The target is a 5'(3')-deoxyribonucleotidase from Bacteroidota: MARIIIDMDEVMADIVPHMIEYYQQATGEKVDIEQLAGKHVHEAVSQPELIRQILLTPGFFRTAPLIKDSVTTIQALNNVHEVYIVSAAMEFPQSLIEKYEWLEEHFPFISWQQITLCGSKQLVSGDYMIDDHLKNLDYFNGEKLLFTSPHNVFIEKHTRINNWQEIANLLLPPVSNPFHAKFTQQAAV

The starting design is a 66-residue minibinder: MKKTDEEIEREAAEFLAKLQAIIAGMGLSPEEREKALELARYLAQNLAMWLRRKREGLVSDDDLDY

The predicted pose of the binder on its target:
């Protein structure tokens, strides 16, 4: 049993394509997500000032799509580990209720006691942190798992994790792992 | 000197007018245009709110965390 600290944005919630959709709707500028390698969206668009304003827009966080396999894997992790969701959400105060409601809808097995909405993650400790930002991972006291996002693809620090299947293989015993090879062989027909 | 409320409102209104001109040139259906205009109004309101909070030292232009 381990304490696992899980970031929301770009780890559980698929913010980049969601933000691109809002940006394209407001500007008509086409943004190709595959051309974001090594960049945040605001570093790759002609009107970067709009990105902060999109993040402040009511409904943006509430309607964010899921990262693939996040629900299934986090549910399995929650059965065998101490899971905590930690989001540095205070930069966008209107997002606090939206992020809580989003978790309630998509992750109903996570209790309110497992949720931390904060300004800085420097107070957080645990055995593993899954996050897409170096500023959160660099100060963490445990194992640092860098979750792949377009902006961090060239970062060579910490242990890189590309998807939730890799997390499941690392942190779940085979019997609890929905992606274990035994299930894959049985599903091949 | 700190920006006045009137200066902030003018800046937000100019920002909204810029977005409205862009949207007008996009050739959208009436439904698409109305959705884009609604988003533009939120973006301008958000700019005004951000400028007021920045004036009061409550927020800064730090890197975005998303």
């Amino acid at each position: 049993m381990a304490r696992i600290i899980i970031d929301m944005d770009e780890v559980m919630a698929d913010i980049v394509p969601h933000m691109i959709e809002y940006y394209q709707q407001a500007t008509g500028e086409k943004v190709d997500i595959e051309q974001l390698a090594g960049k945040h969206v605001h570093e790759a668009v002609s009107q970067p000032e709009l990105i902060r304003q999109i993040l402040l827009t009511p409904g943006f966080f509430r309607t964010a799509p899921l990262i693939k396999d996040s629900v299934t894997t986090i549910q399995a992790l929650n059965n065998v580990h101490e899971v905590y969701i930690v989001s540095a959400a205070m930069e966008f105060p209107q997002s606090l209720i939206e992020k809580y409601e989003w978790l309630e809808e998509h992750f109903p097995f996570i209790s309110w006691q497992q949720i931390t909405l904060c300004g800085s993650k420097q107070l957080v400790s645990g055995d593993y942190m899954i996050d897409d930002h170096l500023k959160n991972l660099d100060y963490f006291n445990g194992e640092k798992l860098l979750f792949t996002s377009p902006h961090n693809v060239f970062i060579e620090k910490h242990t890189r994790i590309n998807n939730w299947q890799e997390i499941a293989n690392l942190l779940l015993p085979p019997v609890s792992n929905p992606f274990h090879a035994k299930f894959t062989q049985q599903a091949a027909v | 000197m700190k920006k006045t409320d009137e200066e902030i409102e003018r800046e937000a209104a100019e920002f909204l007018a810029k977005l409205q001109a862009i949207i007008a040139g996009m050739g959208l259906s009436p439904e698409e245009r109305e959705k884009a205009l609604e988003l533009a109004r939120y973006l301008a309101q958000n700019l005004a709110m951000w400028l007021r909070r920045k004036r009061e030292g409550l927020v800064s232009d730090d890197d975005l965390d998303y």

The binder's two helices lie against target residues Tyr22 to Gly28 and Leu50 to Pro58, while its C-terminal loop reaches target His42, Phe92, His133 and Lys135. All structures and effects on binding here are computed, not measured.

Changing aspartate 61 to glutamate in the binder's loop gives a predicted loss. The aspartate only grazes target Arg52, and the variant cannot be placed reliably. With the charge preserved, so faint a contact does not explain the result.

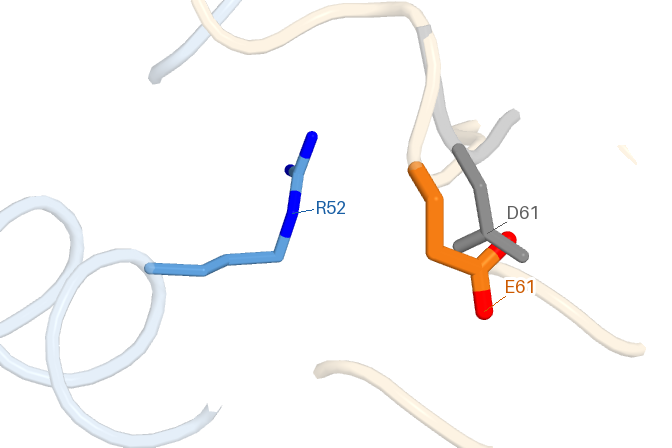
Aspartate 61 (gray) to glutamate (orange), with target Arg52 in blue. These views use one predicted model apiece and draw its polar contacts as dashes; the text counts only contacts that most of the models share.

In the first helix, leucine 19 to phenylalanine is predicted to be harmful. Leucine rests against target Leu50, whereas phenylalanine leaves the binding mode uncertain. The ring may fit this spot less well than a branched aliphatic chain.

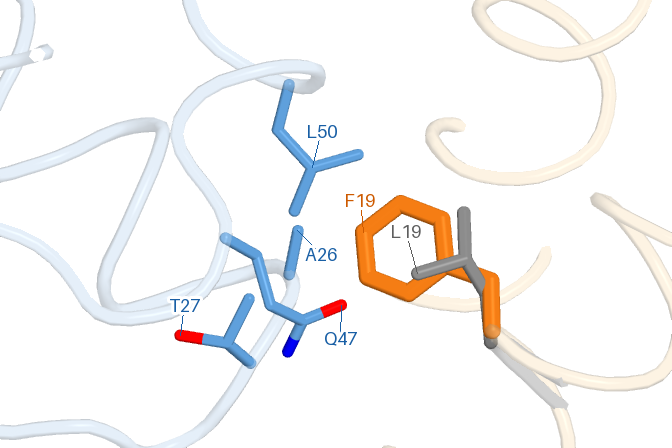
Leucine 19 to phenylalanine, overlaid on the earlier pose, with target Ala26, Thr27, Gln47 and Leu50.

Tryptophan 50 to tyrosine, in the second helix, makes a poorer predicted binder. The indole lies against target Arg52, and no dependable complex emerges with tyrosine. Perhaps the smaller ring covers too little of the long arginine side chain.

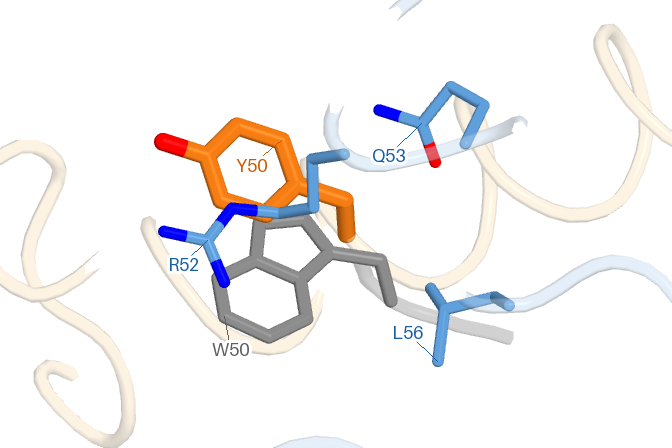
Tryptophan 50 to tyrosine, with target Arg52, Gln53 and Leu56.

The predicted effect of leucine 19 to asparagine is negative. The contact with target Leu50 again gives way to an uncertain placement. Since both a larger aromatic and a small polar residue fare worse, leucine's shape and hydrophobicity probably both matter.

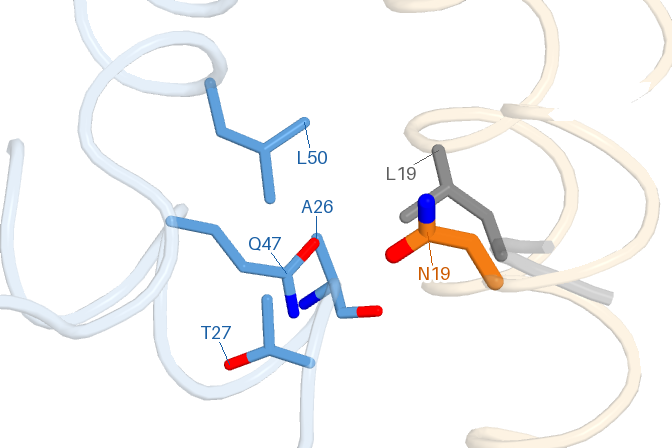
Leucine 19 to asparagine, with target Ala26, Thr27, Gln47 and Leu50.

Isoleucine 22 to asparagine, in the first helix, brings a large predicted gain and becomes the incumbent, the design on which further substitutions are made. Isoleucine sits against target Thr27, which asparagine only brushes. A polar side chain may suit this edge of the site, but the contacts do not account for so large an effect.

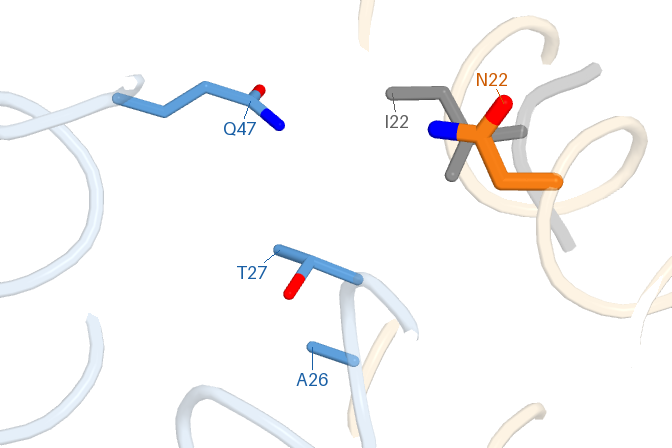
Isoleucine 22 to asparagine, with target Ala26, Thr27 and Gln47.

Asparagine 46 to glutamine, in the second helix, is computed to be unfavorable. Asparagine hydrogen bonds to target Thr57 and the backbone of Gln53, while nestling against Gln53 and Leu56. Glutamine instead meets target Pro93 as the binder shifts. Binder Phe15 moves from target Leu50 to Gln53 and Leu56, binder Glu11 gains a hydrogen bond to Gln53, and contacts with target Tyr22 and Gly28 are lost. One extra methylene seems enough to misalign the amide with its partners.

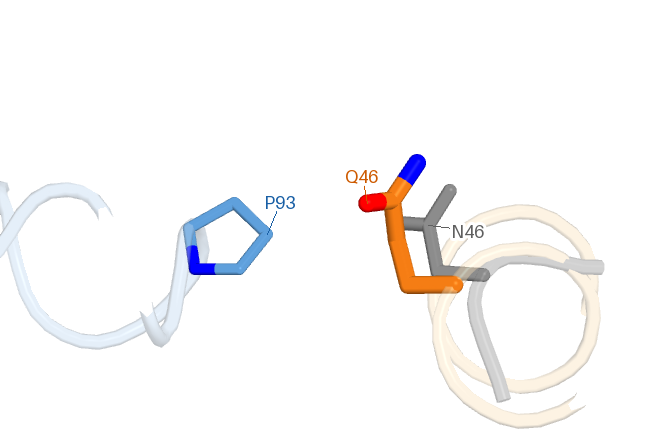
Asparagine 46 to glutamine, with target Pro93 and the old binder overlaid on the new pose.

A large predicted loss follows from leucine 39 to proline. Leucine reaches from the second helix to target Tyr22, Gln25 and Ala26, and the proline variant has no trustworthy placement. Proline lacks a backbone NH, so it probably disturbs the helix as well as removing that packing.

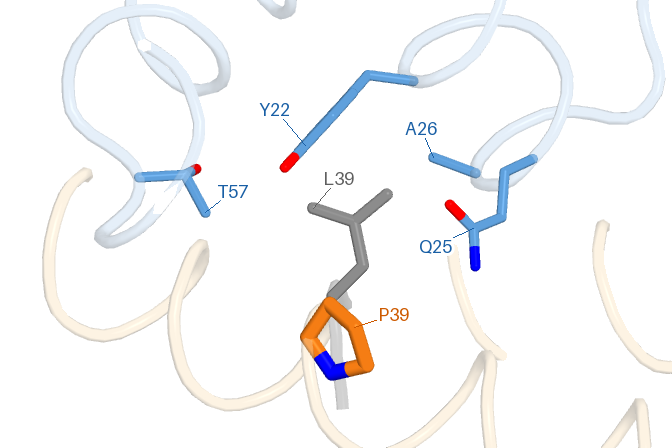
Leucine 39 to proline, overlaid on the earlier pose, with target Tyr22, Gln25, Ala26 and Thr57.

Phenylalanine 15 to methionine, in the first helix, yields a better predicted binder and is carried forward. Methionine keeps the contact with target Leu50, and binder Leu19 now also reaches target Ala26. A flexible hydrophobic chain may let the helix settle more closely than a rigid ring does.

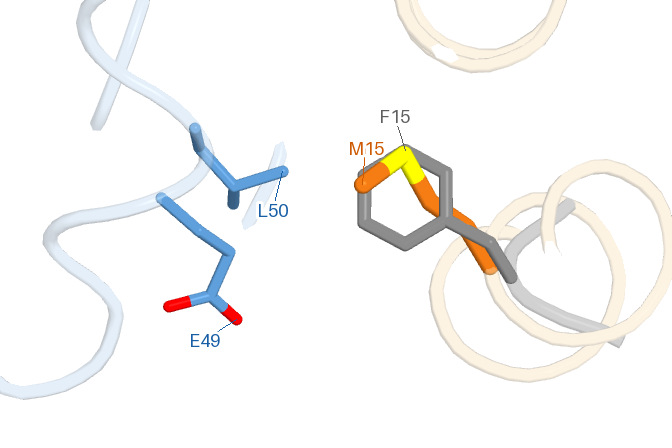
Phenylalanine 15 to methionine, with target Glu49 and Leu50.

Tyrosine 42 to threonine, in the second helix, is predicted to be helpful and joins Asn22 and Met15 in the incumbent. Tyrosine covers target Thr57 and Pro58, while threonine retains only Thr57. Contacts appear elsewhere, however: binder Met15 with target Gln53, binder Lys18 with target Gln47, and binder Trp50 with target Leu56. Removing bulk here plausibly lets both helices seat better.

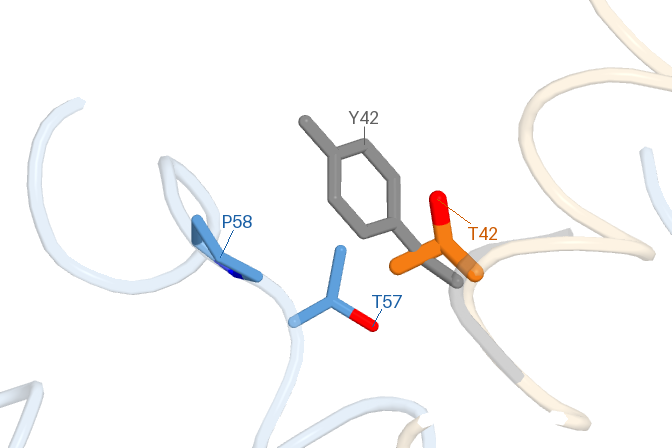
Tyrosine 42 to threonine, with target Thr57 and Pro58.

In the loop, aspartate 65 to glutamine is predicted to be harmless, though without a gain it is not kept. In the incumbent, the aspartate forms a salt bridge with target Lys135 and a hydrogen bond with target His133. Glutamine loses both, retaining only the bond from its backbone to target Glu91. Those polar interactions may do little more than repay the cost of displacing water.

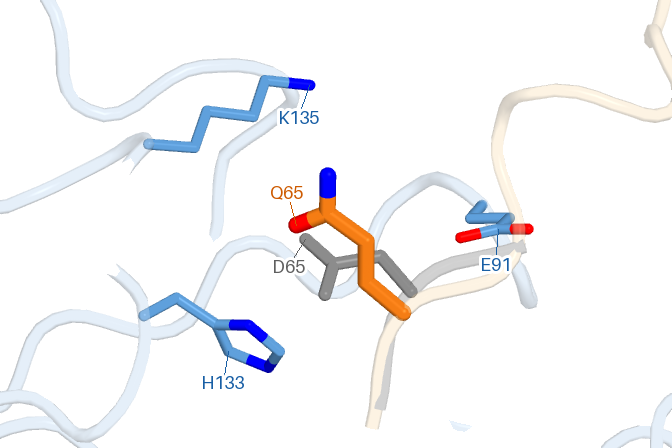
Aspartate 65 to glutamine, with target Glu91, His133 and Lys135.

The predicted effect of lysine 35 to methionine is neutral, and the incumbent stands. Either side chain only skims target Gln25 from the second helix, so a hydrophobic replacement probably has little surface to bury.

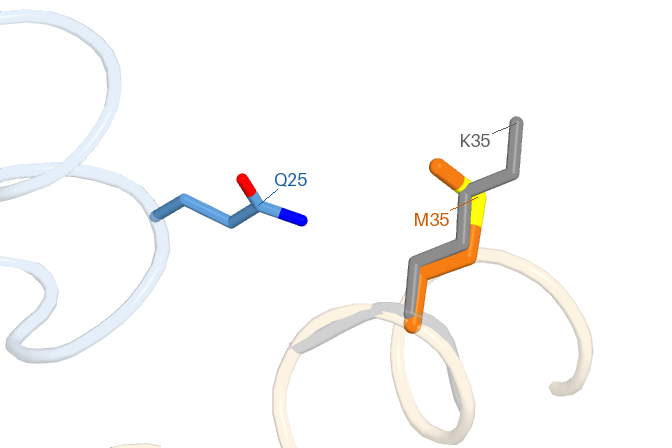
Lysine 35 to methionine, with target Gln25.

Next door, alanine 36 to glutamate is computed to be strongly unfavorable. Both residues lie against target Gln25, so the contacts alone offer no explanation. One possibility is that a space suited to a methyl group accommodates a longer, charged side chain poorly.

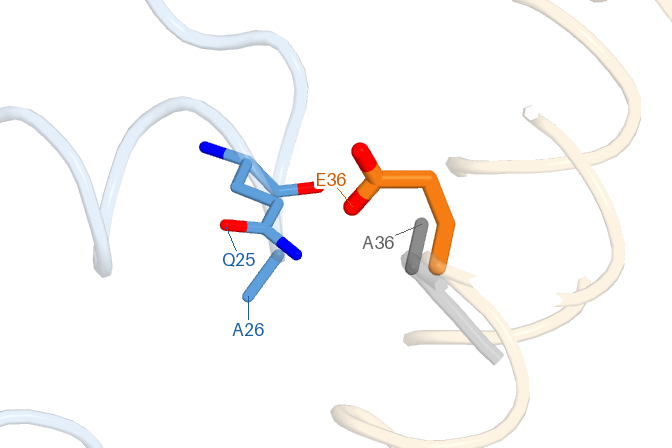
Alanine 36 to glutamate, with target Gln25 and Ala26.

Aspartate 61 to threonine produces no clear predicted gain or loss and is not adopted. The backbone of the incumbent's Asp61 hydrogen bonds to target Arg52. Threonine hardly reaches that arginine, but the backbone of binder Asp62 takes over the bond, while binder Asp65 loses its bond to target Glu91. The loop appears able to trade contacts at little cost.

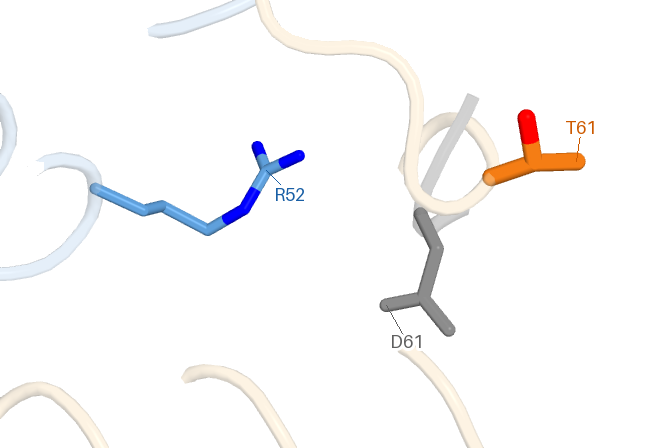
Aspartate 61 to threonine, with target Arg52.

Also in the loop, aspartate 63 to histidine is computed to be neutral, leaving the incumbent in place. Aspartate rests on target Glu91, whereas histidine only brushes Glu91 and Lys135. Binder Asp65 loses its hydrogen bonds to target Glu91 and His133 and sits near Glu91's like charge. A new contact between binder Tyr66 and target Ile15 may offset any cost.

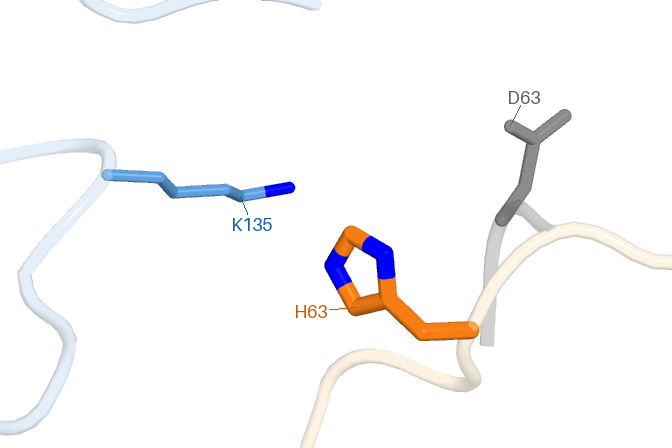
Aspartate 63 to histidine, with target Lys135 and the old binder overlaid on the new pose.

Asparagine 46 to tyrosine makes a much poorer predicted binder. The ring contacts target Leu56 and Pro58, but the hydrogen bonds to target Thr57 and the Gln53 backbone disappear. Binder Tyr66 also exchanges packing against target Val41 for Ile15. Together with the glutamine variant, this suggests that the position needs a short side chain with the geometry to make both bonds.

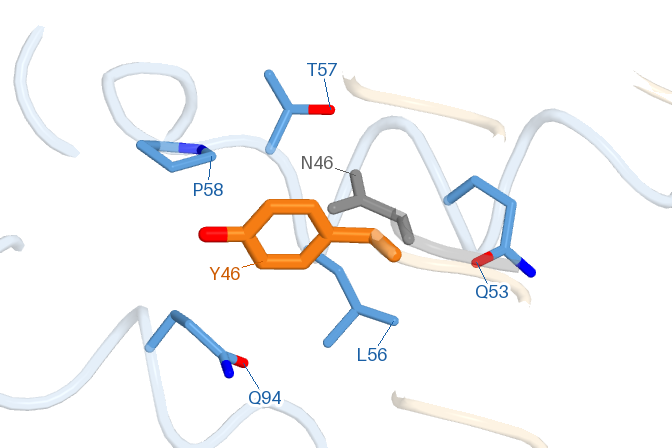
Asparagine 46 to tyrosine, with target Gln53, Leu56, Thr57 and Pro58.

Isoleucine 23 to valine, in the first helix, is predicted to make little difference and is not retained. Isoleucine lightly touches target Gln25 and Ala26, and valine only Ala26, consistent with a peripheral position. Added contacts from binder Met26 to target Thr27 and binder Tyr66 to target Ile15 bring no net benefit.

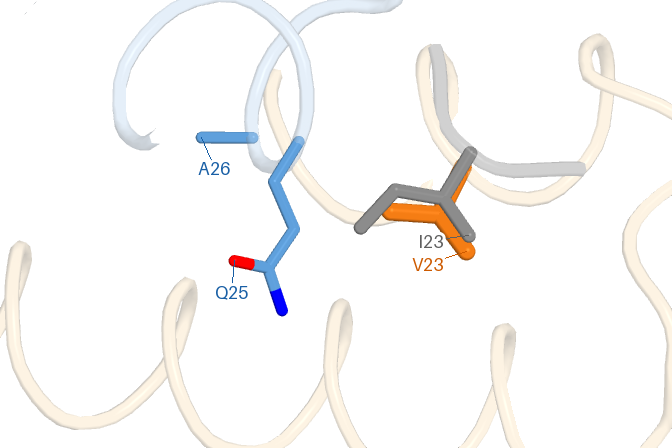
Isoleucine 23 to valine, with target Gln25 and Ala26.

Leucine 39 to glutamine gives a predicted loss. Glutamine hydrogen bonds to the backbone of target Tyr22 and stays against Ala26, but gives up leucine's packing with Tyr22 and Gln25. Binder Thr42 also parts from target Thr57. The new bond apparently cannot make up for the lost nonpolar fit.

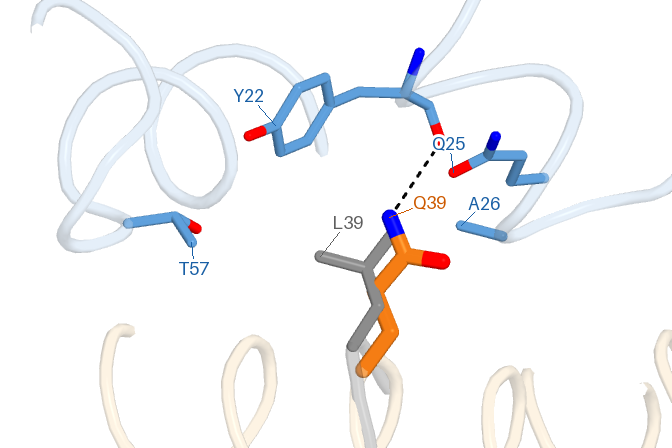
Leucine 39 to glutamine, with target Tyr22, Gln25, Ala26 and Thr57.

For leucine 39 to histidine, the predicted effect is negative. Histidine bonds to the backbone of target Tyr22 and keeps the packing with Tyr22 and Ala26, yet loses Gln25, and binder Thr42 again leaves target Thr57. With proline, glutamine and histidine all behind leucine, this patch seems to prefer a hydrophobic residue that sits comfortably in a helix.

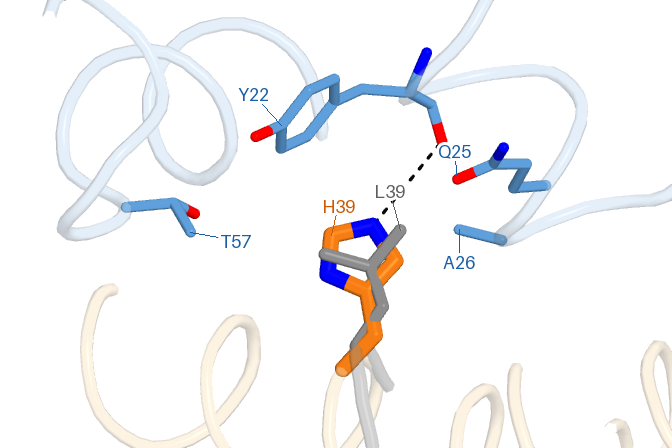
Leucine 39 to histidine, with target Tyr22, Gln25, Ala26 and Thr57.

The best design overall combines isoleucine 22 to asparagine, phenylalanine 15 to methionine and tyrosine 42 to threonine. It has a confidently modelled interface and is a far better predicted binder than the start: MKKTDEEIEREAAEMLAKLQANIAGMGLSPEEREKALELARTLAQNLAMWLRRKREGLVSDDDLDY

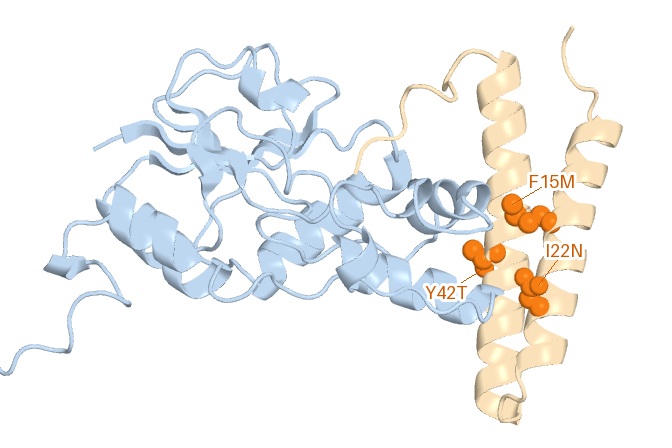
The final complex, with the target pale blue, the binder pale orange and side chains that differ from the start as orange spheres.

Against this target, the predictions favor aliphatic packing from both binder helices: Met15 and Leu19 on target Leu50, and Leu39 on target Tyr22, Gln25 and Ala26. They also favor the short amide of binder Asn46 between target Gln53 and Thr57, the broad ring of binder Trp50 over target Arg52 and Leu56, and compact residues at binder positions 22 (asparagine), 36 (alanine) and 42 (threonine). Binder Leu43, Leu47, Leu64 and Tyr66 supply much of the remaining modelled interface, although no variant tests them.

Binder positions 23, 35, 63 and 65 tolerate the replacements tried, while position 61 gives mixed results. The predictions argue against phenylalanine or asparagine at 19, glutamate at 36, proline or polar residues at 39, longer side chains at 46 and a smaller ring at 50.